User: The target is prefoldin from Ostreococcus.

Target sequence: MSAPDALDLPSDGFKQFVELQAKYAESASAMKSLRQRVQQREHDRARATLTTRELTALDDCEGARLFKPLGRSFVLEDKGALVEALEATSAAATEEIEKAMARREHLSKALSDAETNLRELMNGNEALAKELQARGVI

Starting minibinder: SIKSKLYAALKKIIEAGDDEKADLLNEVKDFVKEYAKENKPSIEDFREDVREVLKELKKEYGKDNVVVVILAVSTILLVASEQLKKNQ

Predicted complex (target, then binder):
Amino acid sequence: MSAPDALDLPSDGFKQFVELQAKYAESASAMKSLRQRVQQREHDRARATLTTRELTALDDCEGARLFKPLGRSFVLEDKGALVEALEATSAAATEEIEKAMARREHLSKALSDAETNLRELMNGNEALAKELQARGVI
Amino acid sequence: SIKSKLYAALKKIIEAGDDEKADLLNEVKDFVKEYAKENKPSIEDFREDVREVLKELKKEYGKDNVVVVILAVSTILLVASEQLKKNQ
């Protein structure tokens, strides 16, 4: 692999390859980060759903008030208020997951477009393939 | 061997749907980074190993079907080169 100089300037095709590579790598990294966030929000939603089911199963708490500890004191907490807060958490997680799915679709298109653009760039272009090998890129 | 592991990983990328290719690329990058860190090959030897794998993939899948592998190969060579510099 060699660095370019005044007599060995990279071709336009080589420059386009480098841009496609960077775009592909950036999009791939963003997809990994996005998947991790979706997994976290799915976990948050599942936990909220299970907690709501446990509260609802406590029928003898219907109309009763629930206390939760807060340091050395207790805070009166309505069963309905607790369920409502859990439903809000679940709705927020669902909204974030939906936004992430839309962004995932855009990233998937960027990856597909980069592959298509590279296929067109390389089509019948043995000089570019040879340049990529000579510069140690492949 | 490194060549057989690279072959298997890059083959998976060729065969994967677009949604999976990014995950598989990131897996190969992590694998190559650890390989370079632990085994400390010369960059020239590693490049030759990668070229042999690419040559075999072109034979199996045809030139048009390995285009995404060309992107992956350039990426893992950069990752290996960067890690080998850090080893010094």

All structures and binding outcomes here are computed predictions, with no measurements behind them.

How does the binder mutation R47→H fare?

Advisor: It ranks far worse than the starting design, which serves as the template. In the binder's third helix, R47 lies against the target's loop residue G136 and hydrogen-bonds to its backbone. The mutant has no reliably predicted placement, so its contacts are unknown, but histidine may be too short to make that bond.

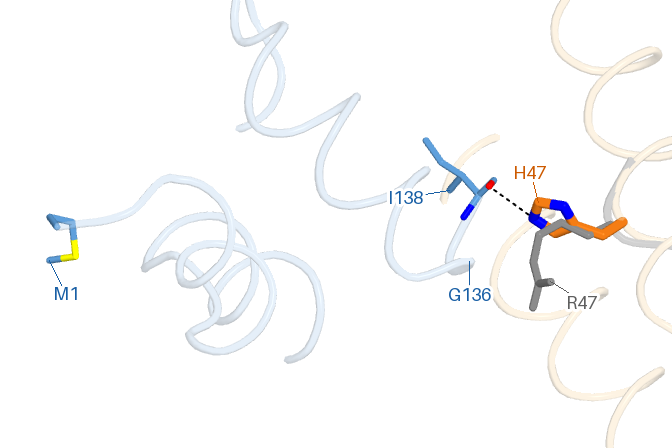
R47→H near target M1, G136 and I138, with the old side chain in gray, the new one in orange and target residues in blue. Here and below, any dashes link polar atoms that lie close in one sampled model; the discussion ignores those that don't recur across predictions.

User: What about S74→L, in the fourth helix?

Advisor: Predicted binding is sharply reduced. The serine touches target F17 and hydrogen-bonds to target Q21, whereas the mutant cannot be docked with confidence. Leucine removes the hydroxyl and adds bulk, probably where there is little room.

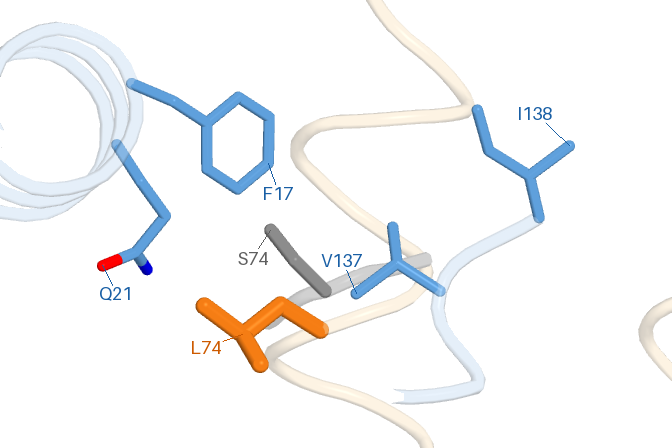
S74→L with target F17, Q21, V137 and I138.

User: And V73→Y, one position earlier?

Advisor: This mutant underperforms badly in silico. Binder V73 rests against I138, the target's last residue, and with tyrosine the bound arrangement becomes uncertain. The large ring may crowd the target's tail.

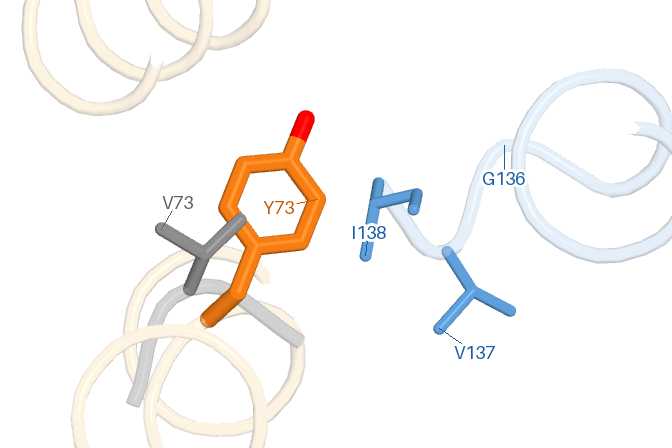
V73→Y beside target G136, V137 and I138.

User: What does R51→V do in the third helix?

Advisor: It ranks worse. The arginine hydrogen-bonds to the backbones of target Q133 and I138 and also leans on I138. Valine only grazes that residue, and its side chain cannot donate hydrogen bonds. A bond appears between binder T75 and target Q21, but apparently does not make up for the looser hold on the tail.

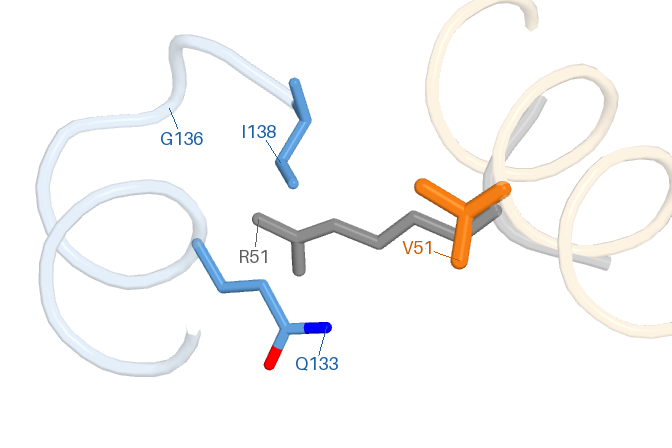
R51→V with target Q133, G136 and I138.

User: How does R47→E compare with the template?

Advisor: It is far inferior by the score. No dependable complex emerges to show what replaces the arginine's bond to target G136. Glutamate is shorter and cannot donate to a backbone carbonyl, and its negative charge may also be unwelcome near the target's C-terminus.

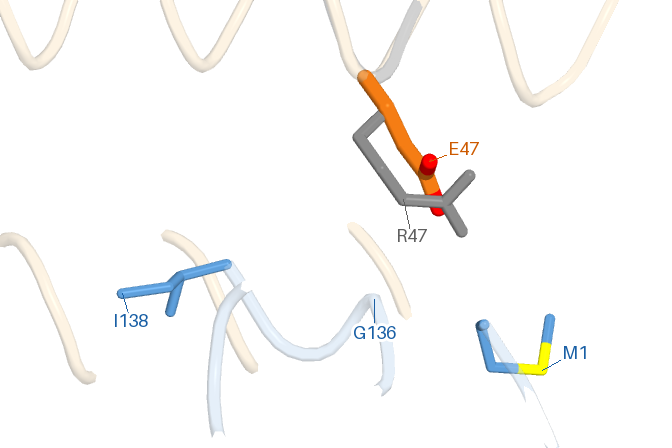
R47→E laid onto the template's pose, near target M1, G136 and I138.

User: What happens with D30→E + K86→A?

Advisor: Predicted binding is essentially unchanged, and the template stays. In the second helix, binder D30 forms a salt bridge with target K32, which the longer glutamate only brushes. Position 86, in the fourth helix, has no lasting target contact either way. The bridge may be dispensable, although the pair does not separate the two effects.

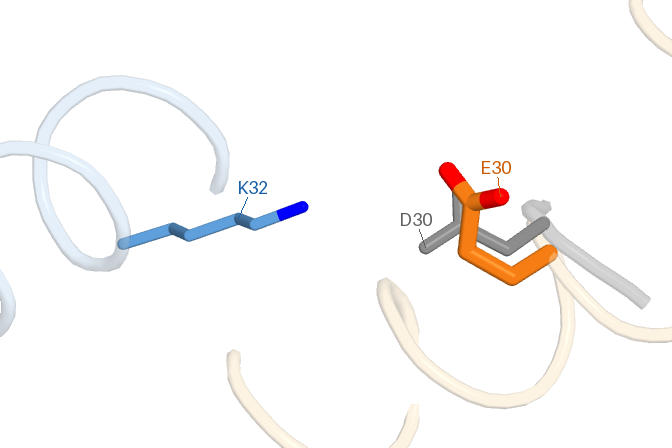
D30→E next to target K32.

User: And R47→N?

Advisor: It underperforms in silico, and its position on the target is unresolved. Asparagine can donate hydrogen bonds but may not reach the backbone of target G136. Taken with histidine and glutamate, it suggests that this site needs arginine's length, its positive charge, or both.

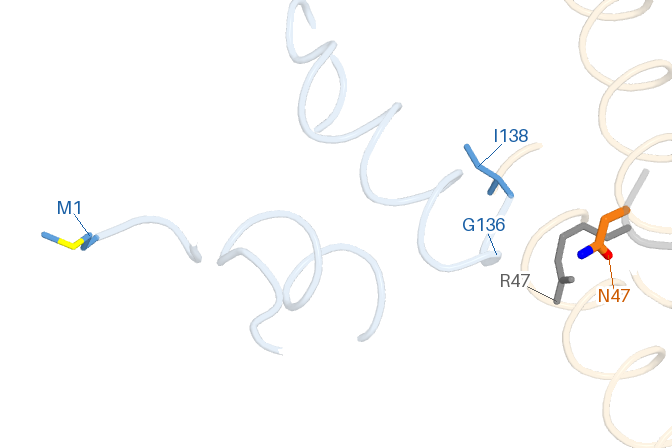
R47→N with target M1, G136 and I138.

User: How does A22→E fare in the second helix?

Advisor: It is predicted to be strongly deleterious. The alanine's methyl group nestles against target A28 and M31, while the mutant yields no trustworthy complex. That close, nonpolar spot probably cannot house a longer, charged side chain.

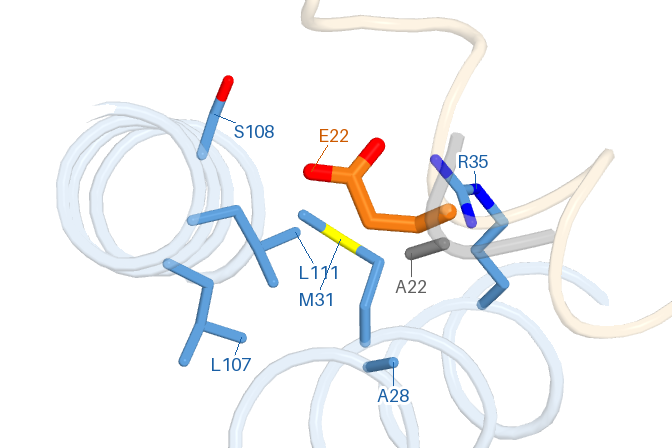
A22→E among target A28, M31, R35, L107, S108 and L111.

User: What about N65→G, in the fourth helix?

Advisor: It outperforms the template in silico and takes its place. Neither asparagine nor glycine contacts the target consistently. Elsewhere, binder T75 gains a hydrogen bond to target Q21, and binder D19 loses one to target S108. Glycine might let the helix settle differently, but the contacts do not clearly explain the gain.

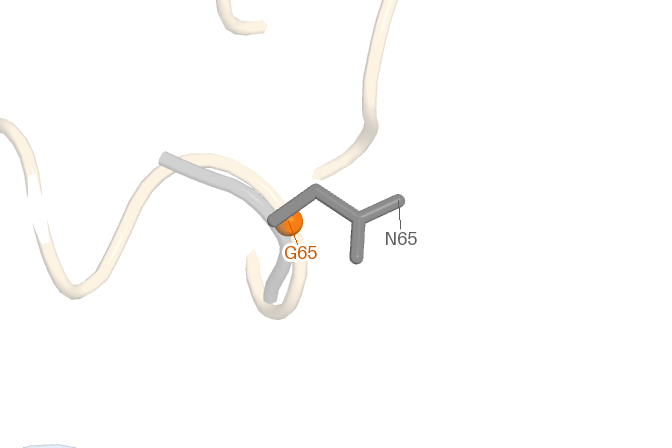
N65→G, with no target residue close enough to be drawn.

User: On that template, what does S74→E do?

Advisor: It ranks much worse. The serine still sits against target F17 in the template, but the mutant has no credible docking. As with leucine, size may be the trouble, here compounded by a charge beside an aromatic ring.

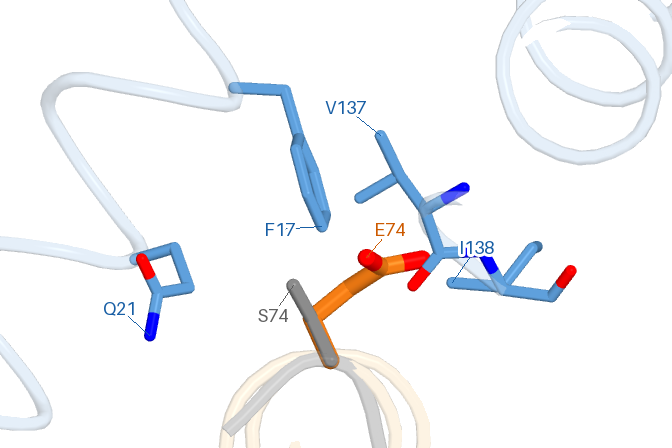
S74→E overlaid on the template's pose, with target F17, Q21, V137 and I138.

User: And L71→F + L77→A, both in the fourth helix?

Advisor: Predicted binding is greatly reduced. Binder L71 is surrounded by target F17, L20, Q21, Y24, A114 and L118, and binder L77 meets target I138. The mutant's arrangement is too uncertain to read. Phenylalanine may overfill the largely hydrophobic pocket, and alanine may leave I138 uncovered, but neither mutation can be blamed alone.

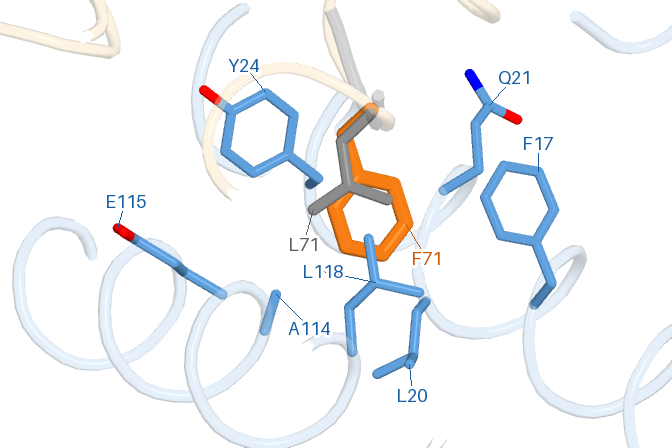
L71→F laid onto the template's pose, among target F17, L20, Q21, Y24, A114, E115 and L118.

User: What comes of N26→Y, in the second helix?

Advisor: The mutant is inferior by the score. Asparagine hydrogen-bonds to the backbone of target A28 and lies along target K32. Tyrosine keeps the K32 contact but loses the bond, and the salt bridge from binder D30 to K32 also disappears. A compact amide seems to suit this close approach between helices better than a ring.

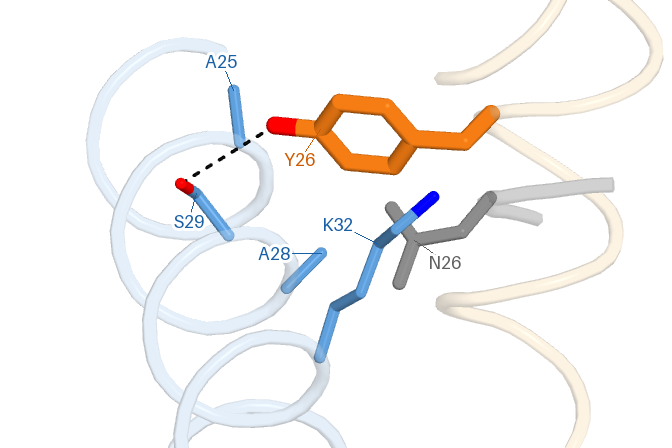
N26→Y with target A25, A28, S29 and K32.

User: How about the charge reversal D19→K in the same helix?

Advisor: It is predicted to be neutral and is not carried forward. The aspartate only skims target S108 in this template, while lysine forms a salt bridge with target E105. That pairing may add little because an exposed bridge competes with water.

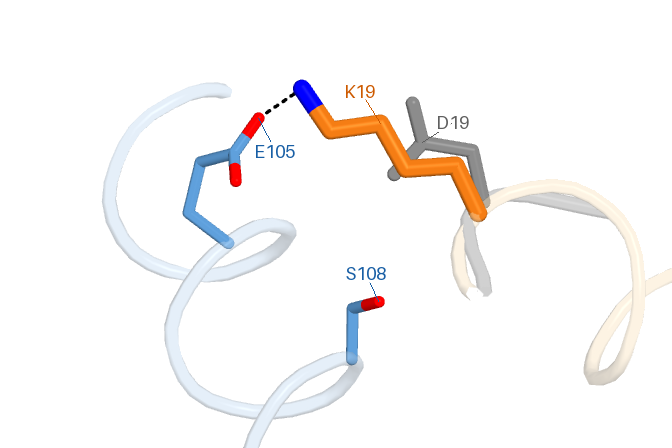
D19→K near target E105 and S108.

User: What does S74→G do?

Advisor: It underperforms by a wide margin in silico, leaving no reliable picture of the complex. Glycine removes the side chain that meets target F17 and may loosen the helix. Since leucine and glutamate also fare poorly, the position seems to need a side chain, but a small one, perhaps with serine's hydroxyl.

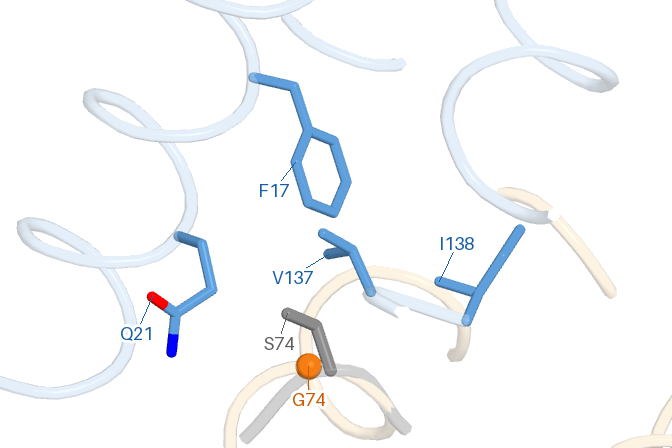
S74→G superimposed on the template's pose, with target F17, Q21, V137 and I138.

User: And V67→I, in the fourth helix?

Advisor: Predicted binding is improved, and this mutant becomes the template. Both side chains press against target L118 and R119, so isoleucine's extra carbon plausibly fills the same site more fully. Binder V68 loses its close contact with target E115, which does not prevent the gain.

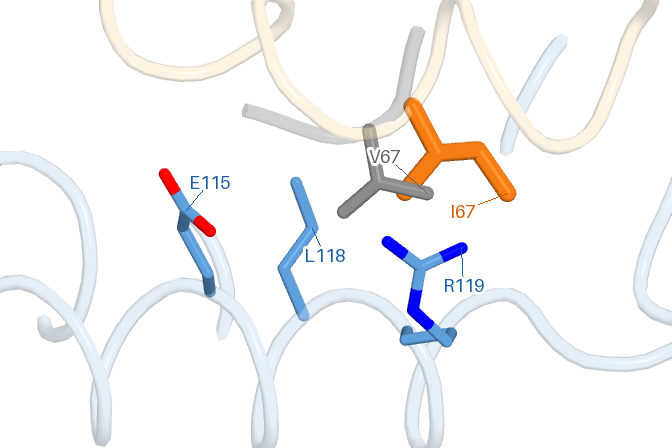
V67→I beside target E115, L118 and R119.

User: How does D30→P fare?

Advisor: It is predicted to be highly deleterious. Proline gives up the salt bridge to target K32 and makes no stable contact of its own. Binder K21 also loses its bridge to target E115, binder L25 its contact with target A28, and binder S74 a hydrogen bond to the backbone of target V137, though binder V68 regains target E115. Because the mutant carrying glutamate here tolerates losing the K32 bridge, the likelier cause is proline distorting the second helix.

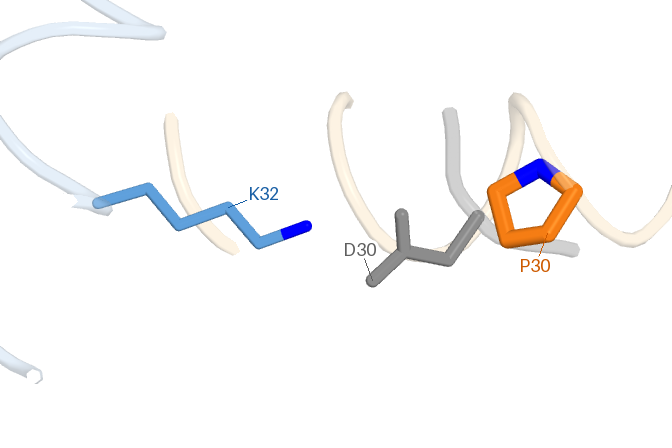
D30→P next to target K32.

User: What about V68→S + L78→K, both in the fourth helix?

Advisor: The pair ranks better, and both mutations join the template. Before and after, binder position 68 only brushes target E115 and R119, and position 78 only grazes target Q21. Elsewhere, binder I70 gains contact with target I138, and binder D18 no longer sits close to the like charge of target E115. Polar side chains may suit these rim positions, but neither mutation can take the credit alone.

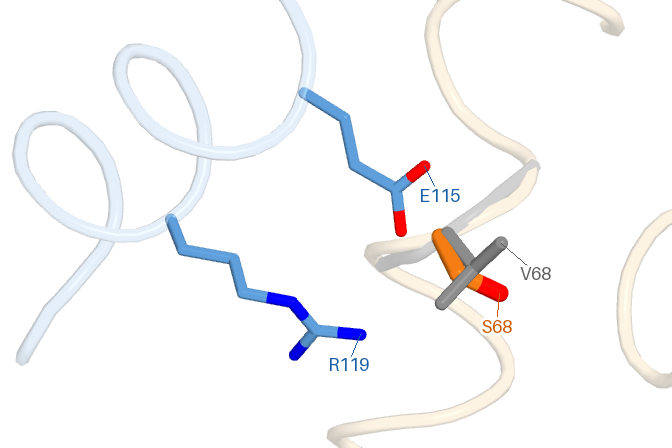
V68→S with target E115 and R119.

User: What does A72→E do in that helix?

Advisor: Predicted binding is reduced. Alanine hardly reaches target Y24, whereas glutamate lies against it and hydrogen-bonds to it, but also brings a negative charge near target E115. Contacts along the binder's second helix shift too: D19 replaces D18 in bonding to target S108, and A22 gains target A28 while L25 and N26 lose it. The repulsion and rearrangement probably outweigh the new bond.

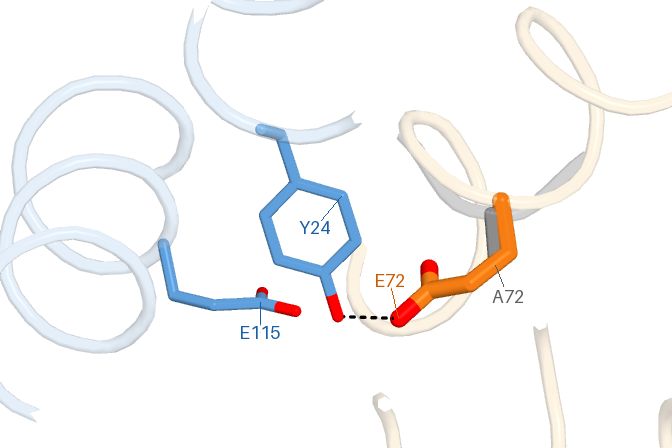
A72→E near target Y24 and E115.

User: And V73→A?

Advisor: It ranks about level with the template, which is kept. Valine makes only a glancing contact with target I138 here, and alanine makes no steady one. Binder R51 settles against target Q133 and I138, while binder D18 loses its backbone hydrogen bond to target S108. Together with the tyrosine mutant, this suggests that the position tolerates shrinking much better than added bulk.

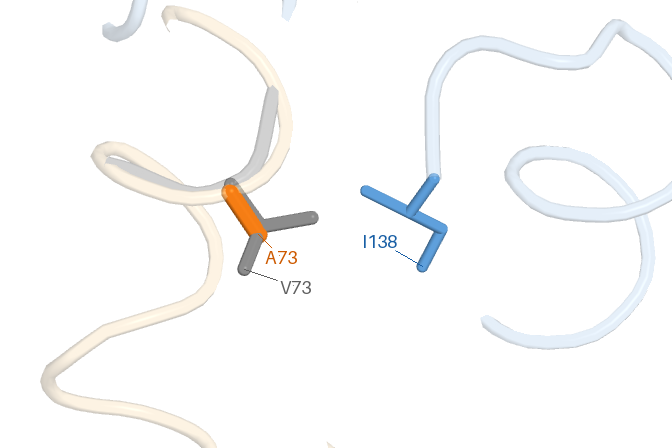
V73→A beside target I138.

User: Which design is best overall?

Advisor: The one carrying N65→G + V67→I + V68→S + L78→K. It ranks far better than the start, and its interface is predicted with confidence.

Final sequence: SIKSKLYAALKKIIEAGDDEKADLLNEVKDFVKEYAKENKPSIEDFREDVREVLKELKKEYGKDGVISVILAVSTILKVASEQLKKNQ

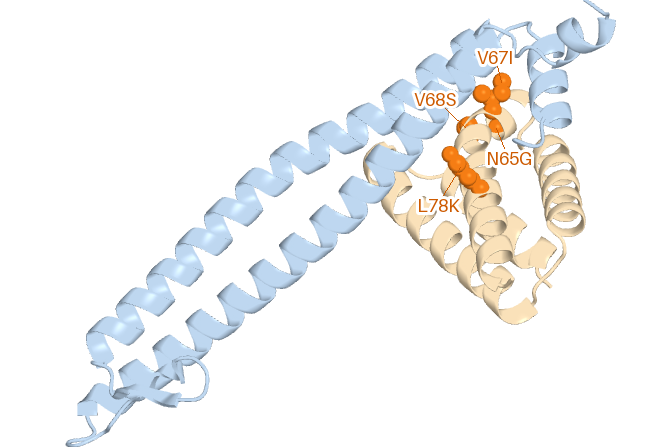
The whole final complex, with the target in pale blue, the binder in pale orange and the side chains that differ from the start as orange spheres.

User: What does this target want from a binder?

Advisor: The predictions favor an aliphatic face on the binder's fourth helix. L71 sits in the pocket around target F17, Y24 and L118, I67 meets target L118 and R119, I70 spans target F17, L118 and I138, and L77 also covers target I138. Small polar residues complete that face, with S74 touching target F17 and bonding to the backbone of target V137, and T75 bonding to target Q21. At its edges, the best design has D64 paired with target R119, glycine at 65, and the jointly introduced S68 and K78.

On the third helix, the predictions favor arginines at 47 and 51, long donors that reach the backbone of the target's tail. On the second, they favor a small A22 against target M31 and an amide at 26 for the backbone of target A28, alongside L25 against target Y24. Binder K21, D23 and D30 pair with target E115, R35 and K32, respectively, though gaining or losing a salt bridge does not always change the ranking.

The modelled outcomes argue against shortening either arginine, adding bulk at binder positions 26 or 73, replacing S74, placing glutamate at 22 or 72, combining L71→F with L77→A, or interrupting the second helix with proline.